User: The target is a VOC family protein from Streptomyces.

Target sequence: MPHDITRLRHVGHVVSDMSQAIALYRRLGFHVPPPGVPALAPREGAAPEPFGAANTHADLSRSFVELVTPLKPGNAEGLSPDALIVPLQASPEKLPLLMSRIGETSAQLGEWRDRFEGLHILMFSSPDVDGTANRLTAAGVGHGGVNTVGRPVETPNGVRTEPVRPGAGHPPDQGRPPGPAAR

Starting nanobody: QVKLEESGGGSVQTGGSLRLTCAASGRISENYAFGWFRQAPGKEREFVSGILWSLGVTGYADSVKGRFTISRDNAKNTVDLQMNSLKPEDTAIYYCAASESLLFFFFVSSYGYWGQGTQVTVSS

Folding the sequences together gives this model.
Amino acid sequence: MPHDITRLRHVGHVVSDMSQAIALYRRLGFHVPPPGVPALAPREGAAPEPFGAANTHADLSRSFVELVTPLKPGNAEGLSPDALIVPLQASPEKLPLLMSRIGETSAQLGEWRDRFEGLHILMFSSPDVDGTANRLTAAGVGHGGVNTVGRPVETPNGVRTEPVRPGAGHPPDQGRPPGPAAR
Amino acid sequence: QVKLEESGGGSVQTGGSLRLTCAASGRISENYAFGWFRQAPGKEREFVSGILWSLGVTGYADSVKGRFTISRDNAKNTVDLQMNSLKPEDTAIYYCAASESLLFFFFVSSYGYWGQGTQVTVSS
């Protein structure tokens, strides 16, 4: 099917110095909120520690630039004092799986950053995500499959697909309420 | 594809309680995250609470921790937010949102599916 990828949703900028990157985007005229980072207890009873990666975004009218930096375990150096630290609560049996999933993402971001700082993530929309996934598989293009939001397929620029829904499926503009879900 | 409908909003006095329900219909997979966000007039939309569907992992904004509880019902495909000890500063439109991403479920930008919102008003 020709032209089944219909929109650029957002791009992801992997950076080494989150505070410097935020300052640059603000000087360019973007609204960039403070970064956020998940926090996990390394063991039962321990205090949560920042883990995985920190993220924020520079907003556009219909898309955004994601700013993301991998973190070493327990290390939030380079984040501003106003960073949003969100402790995650998980049962002891689920915690290792959660840590593994976050750790894999952090490792991938680290590998990308170590090659160069820049745009590693491209997020696109398709009206038929299953059809797009099948076409990519048939063409030998690696991808994470349907439902792998946040796991971009690596290319020189990183590629990812998501479904397109009329009147819905976009993050709301910061100054407007979300529109009604189109169905 | 997921459709979200919020209910349970309304007016209460300081110290009161409300329970918000987000009914999800359509395809839900183990990788979905659900979040509640709120927006007061003249302010940016802010994270309130989130839950990872399959793992049951939760997170709360500091301002609501200990007062609000997020939960899910797999049989009904609902995500609830129990709001206790309500304060006037909790007054806002509350939005339910869903994402196919497990990481950073506490950011607006992570969410691709949104409900229409429900008003919560807490009077002195």

All structures and binding changes here are computational predictions, not observations.

The first mutant is S109R, numbering each chain sequentially. The binder's S109, in CDR3, rests against target strand residues H57 and F64. What does this mutation do to binding?

Advisor: It is predicted to enhance binding greatly. R109 keeps both contacts and adds a salt bridge to target D59. The binder also shifts, trading some contacts elsewhere, but the likeliest explanation is that the long, positive side chain reaches a carboxylate that serine cannot. This mutant becomes the incumbent.

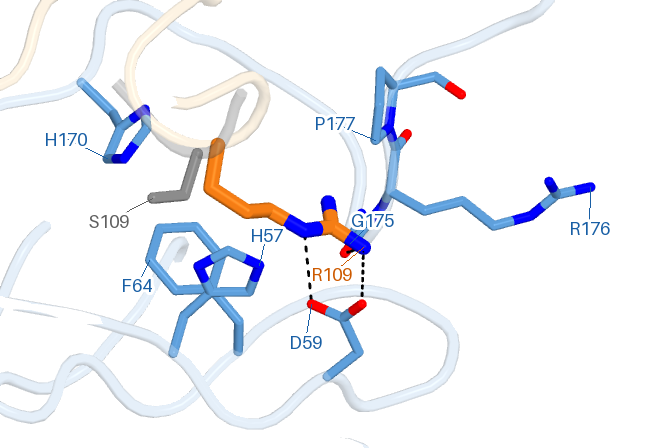
S109R near target H57, D59 and F64, with the old side chain gray, the new one orange and target residues blue. In every panel, a dashed line is a polar contact in that particular model; a bond that most other predictions lack is treated as absent in the text.

User: In CDR3, F106 lies across target strand residues G36, V37, P38 and V86. What is the expected outcome of F106V?

Advisor: Probably diminished binding, so F106 stays. Of those four partners, valine keeps only V86. It seems too short to cover the surface that the aromatic ring spans.

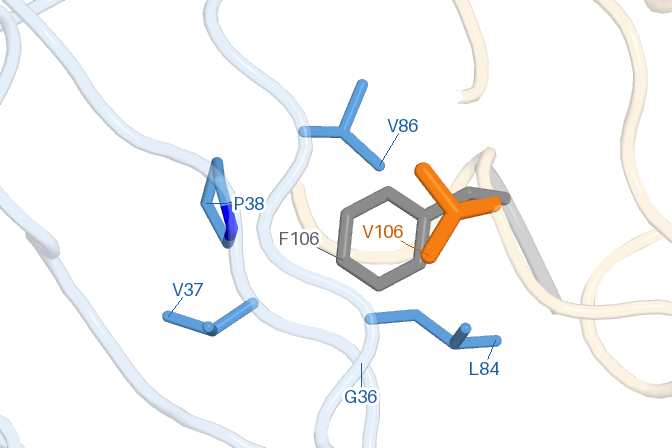
F106V beside target G36, V37, P38 and V86.

User: Its CDR3 neighbor F107 touches target P35, G36 and N55. Evaluate the effect of F107H on affinity.

Advisor: There is no discernible effect on predicted affinity, and the incumbent stands. Histidine keeps those contacts and adds hydrogen bonds to the target's G36 backbone and to both the backbone and side chain of N55. Meanwhile, binder L55 leaves target L97 and L98. Lost packing and the cost of burying a polar ring may cancel the new bonds.

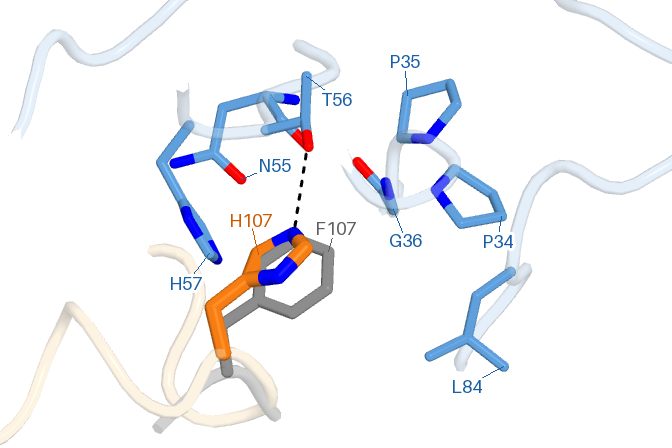
F107H with target P35, G36 and N55.

User: F104, also in CDR3, nestles among target P38, A53, A54, N55 and V68. How does F104G compare with the incumbent?

Advisor: It is predicted to bind far worse and is dropped. Glycine makes no lasting contact with the target. Removing the ring probably leaves a largely hydrophobic patch unfilled, and binder F107's new contacts with target T56 and H57 do not compensate.

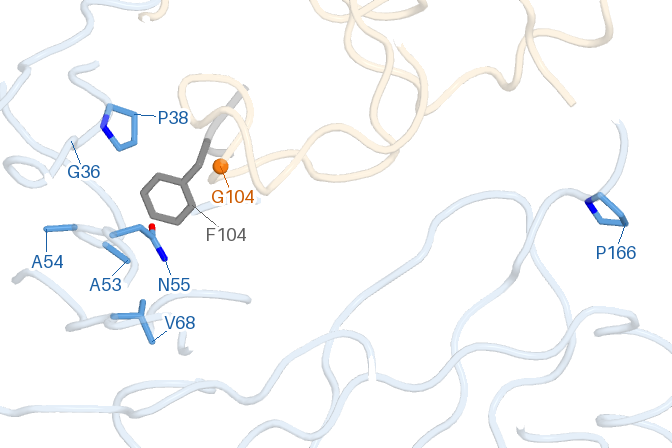
F104G among target P38, A53, A54, N55 and V68.

User: S99 in CDR3 has no persistent contact with the target. What happens to binding with S99I?

Advisor: Computed binding decreases sharply, so serine stays. Isoleucine finds no steady partner either, and the contacts do not explain the loss. Perhaps its branched bulk disturbs the shape of CDR3.

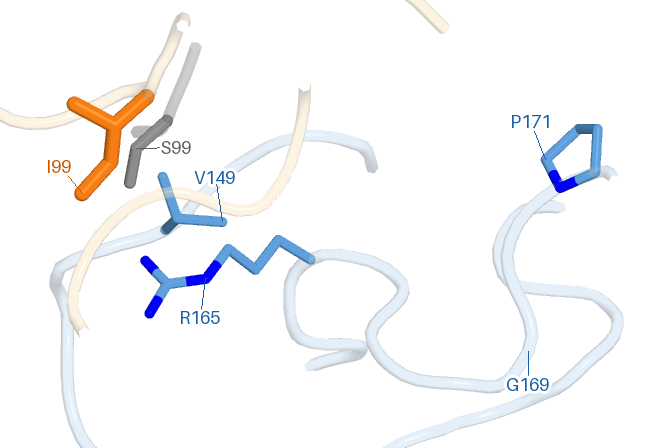
S99I with target V149, R165, G169 and P171.

User: T58 in CDR2 forms a backbone-to-backbone hydrogen bond with target loop residue Q89. Explain what T58N does to binding.

Advisor: It impairs predicted binding and is not kept. The hydrogen bond survives, so the cause is unclear. Threonine's β-branched side chain may better support the extended backbone that such pairing favors.

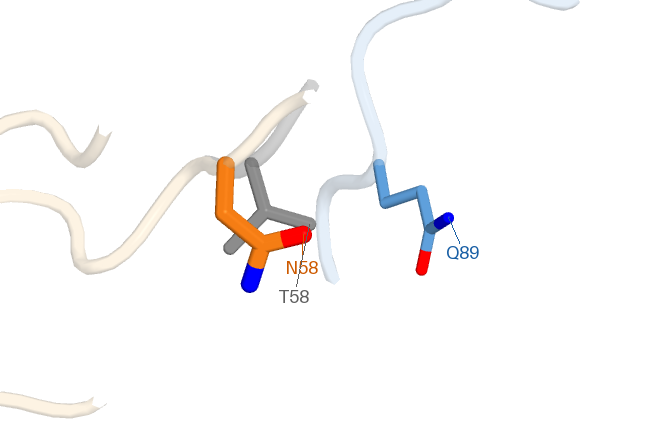
T58N next to target Q89.

User: Back to the binder's F107, against target P35, G36 and N55. What outcome is expected for F107N?

Advisor: Probably improved binding. Asparagine exchanges the ring's packing for hydrogen bonds to target strand residues N55 and H57. As the binder resettles, framework E44 bonds to target H31, framework F47 meets target V86, and CDR3's L103 meets target T105. Histidine also made hydrogen bonds here without a gain, so asparagine's smaller size or its bond to H57 may matter more than polarity alone. The incumbent now carries S109R and F107N.

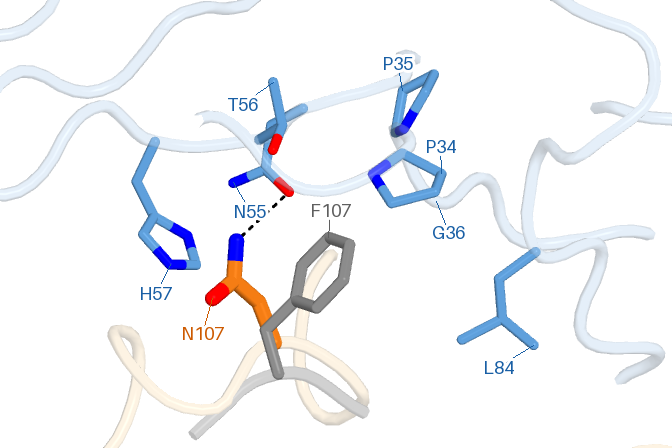
F107N near target P35, G36, N55 and H57.

User: The binder's R109 contacts target H57 and F64 and pairs with D59. How does R109G affect affinity?

Advisor: Predicted affinity decreases, so arginine stays. Glycine only grazes H57 and F64, and binder E100, L103 and F104 each give up some packing. Losing the salt bridge and the long side chain probably loosens the seating of CDR3.

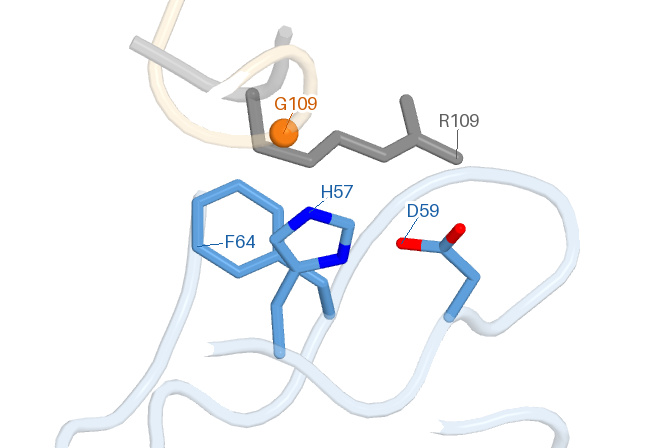
R109G beside target H57, D59 and F64.

User: L102 in CDR3 leans on target helix residue R101. Following L102I, how does the binder compare with the incumbent?

Advisor: It is predicted to bind comparably, and leucine is retained. Isoleucine touches R101 too, suggesting that this contact tolerates either branching pattern.

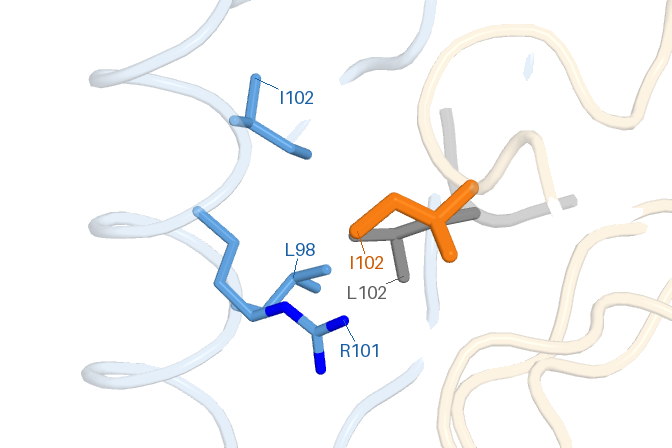
L102I with target L98, R101 and I102.

User: Suppose R109S replaces the binder's arginine, which sits against target H57 and F64 and bridges to D59. What happens to binding?

Advisor: Modelled binding decreases, and the incumbent holds. Serine still touches H57 and F64 and even hydrogen-bonds to H57, but the salt bridge goes, along with the same CDR3 packing that glycine loses. A short, neutral side chain apparently cannot replace arginine's reach and charge.

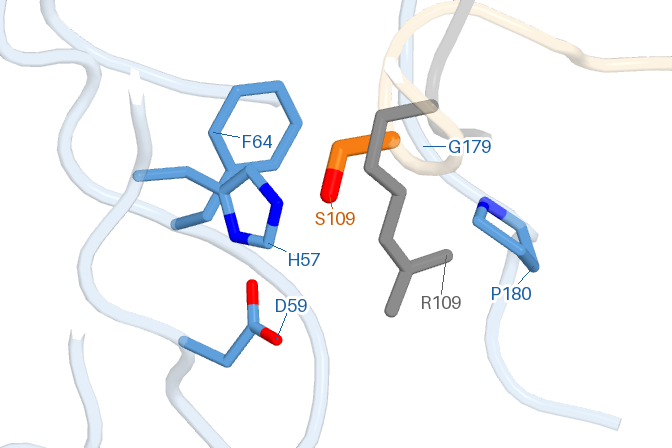
R109S near target H57, D59 and F64.

User: The binder's G59, in CDR2, just brushes target strand residues V86 and P87. What does G59P do to binding?

Advisor: It is predicted to impair binding, so glycine stays. Proline reaches target L88, but binder T58 loses its backbone bond to target Q89, while binder F47 and V57 part from target V86 and L98, respectively. The rigid ring plausibly distorts this stretch of backbone.

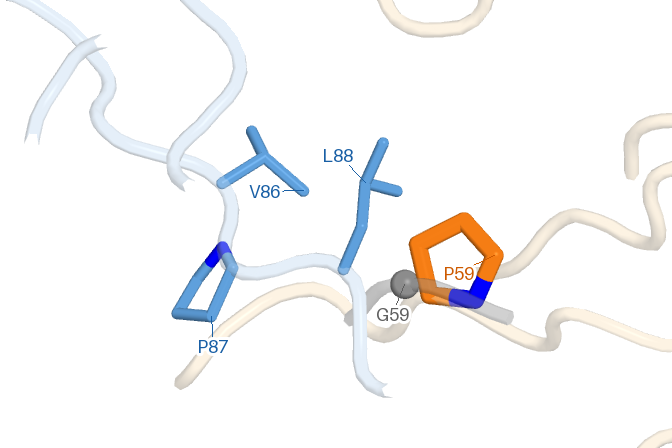
G59P beside target V86, P87 and L88.

User: Y113 in CDR3 rests on target loop residue V149. What is the expected outcome of Y113Q?

Advisor: Probably unchanged binding, leaving the incumbent in place. Glutamine has no stable target contact, which suggests that the tyrosine's contact contributes little.

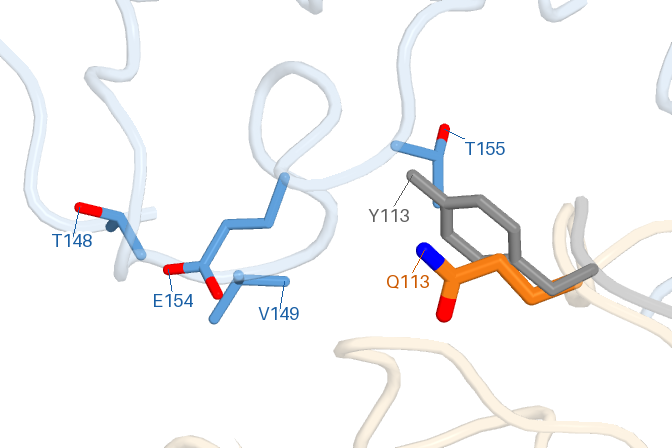
Y113Q with target T148 and V149.

User: V57 in CDR2 touches L88 and A90 in a target loop and L98 in a target helix. Evaluate the effect of V57A on affinity.

Advisor: Computed affinity shows no clear change, and valine is retained. Alanine keeps only A90, while binder F105 picks up target V86. That may offset the loss, or the valine's extra contacts may simply be worth little.

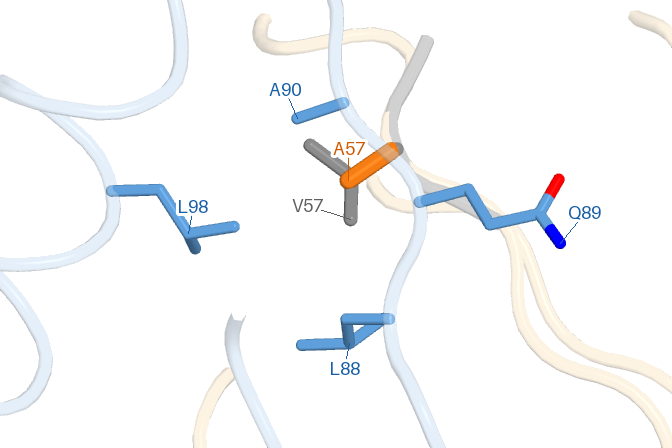
V57A among target L88, A90 and L98.

User: Returning to binder G59 and its faint contact with target V86 and P87, how does G59D compare with the incumbent?

Advisor: It is predicted to bind far worse and is discarded. Aspartate presses against target V86, which binder F47 no longer touches. The hydrogen bonds from binder T58 to target Q89 and from binder E44 to target H31 also go, and a new salt bridge from binder E30 to target R101 does not rescue the mutant. Crowding is a likely cause, perhaps compounded by placing a charge against a hydrophobic residue.

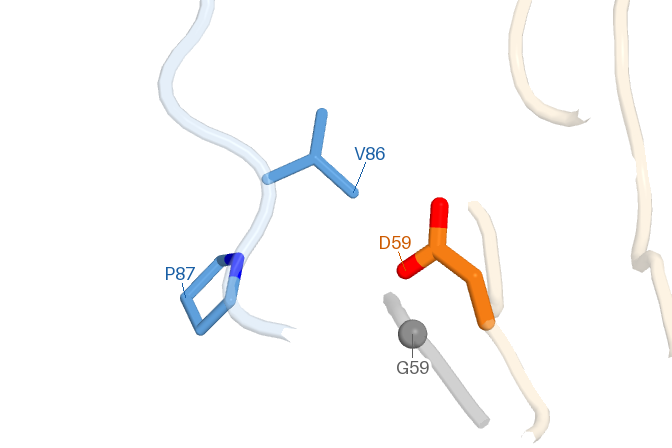
G59D next to target V86 and P87.

User: What happens to binding if that same glycine, skimming target V86 and P87, undergoes G59N?

Advisor: Predicted binding falls steeply, so G59 remains. Asparagine contacts V86 and hydrogen-bonds to the backbone of P87, yet binder F47 again loses V86 and binder E44 loses its bond to target H31. Asparagine is neutral, so charge alone cannot explain the pattern. Proline, aspartate and asparagine all separate F47 from the target, suggesting too little room for their side chains.

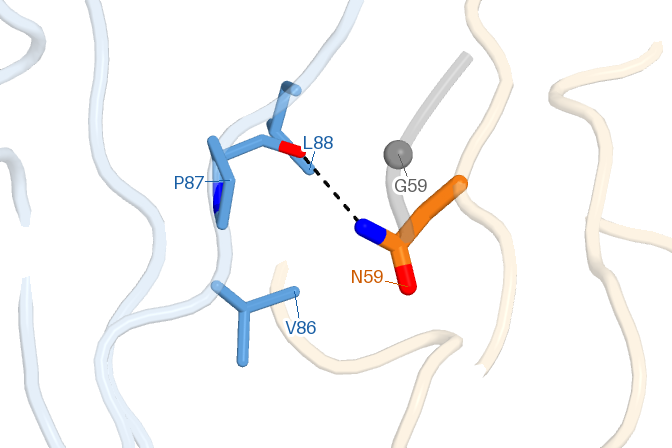
G59N with target V86, P87 and L88.

User: The binder's Y113 lies against target V149. Explain what Y113N does to binding.

Advisor: It leaves predicted binding about the same and is not adopted. Asparagine holds no target contact, and binder E100 slips off target N147. As with glutamine, the result suggests that this edge of the interface matters little.

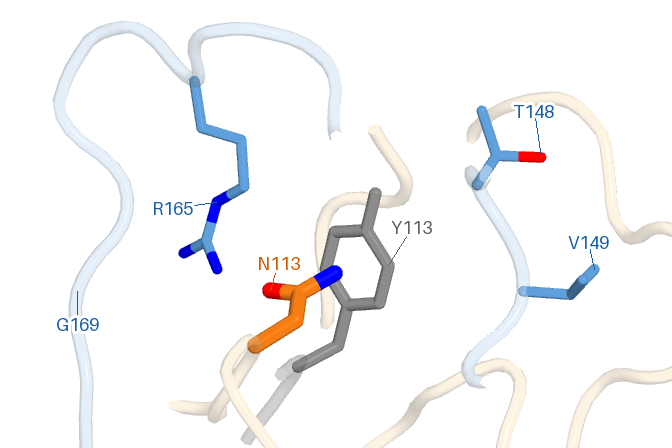
Y113N near target T148 and V149.

User: Which design is best overall, and what does this target want from a binder?

Advisor: The best carries S109R and F107N. It is predicted to bind far better than the starting nanobody, and its interface is modelled with confidence.

Final sequence: QVKLEESGGGSVQTGGSLRLTCAASGRISENYAFGWFRQAPGKEREFVSGILWSLGVTGYADSVKGRFTISRDNAKNTVDLQMNSLKPEDTAIYYCAASESLLFFFNVRSYGYWGQGTQVTVSS

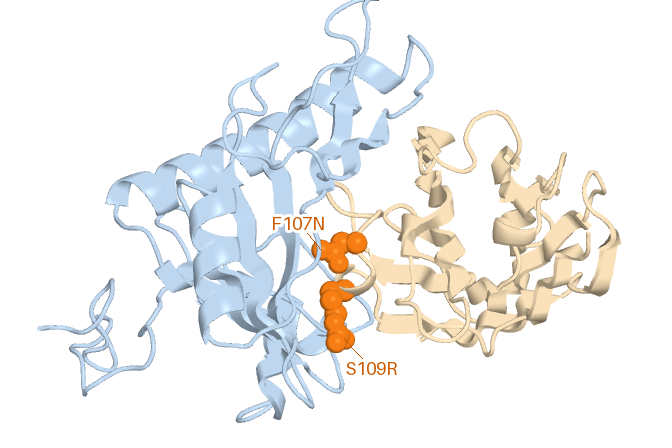
The final complex, with the target pale blue, the binder pale orange and the side chains from S109R and F107N as orange spheres.

The binder's placement shifts in every mutant, so the reasons remain inferences. Still, the predictions favor a CDR3 that matches both the polar and the hydrophobic parts of the target's strands. The polar part suits a long, positive side chain at binder position 109, reaching target D59, and a compact amide at 107, bonding to target N55 and H57. The hydrophobic part suits large rings, with binder F104 against target A53, A54 and V68, and binder F106 across target G36 to P38 and V86.

In CDR2, they favor threonine at 58, its backbone paired with target Q89, and glycine at 59. Binder positions 57, 102 and 113 tolerate the mutations tried, without gain. The predictions argue against shrinking the binder's F104, F106 or R109, putting a bulky isoleucine at 99, swapping T58 for asparagine, or crowding position 59.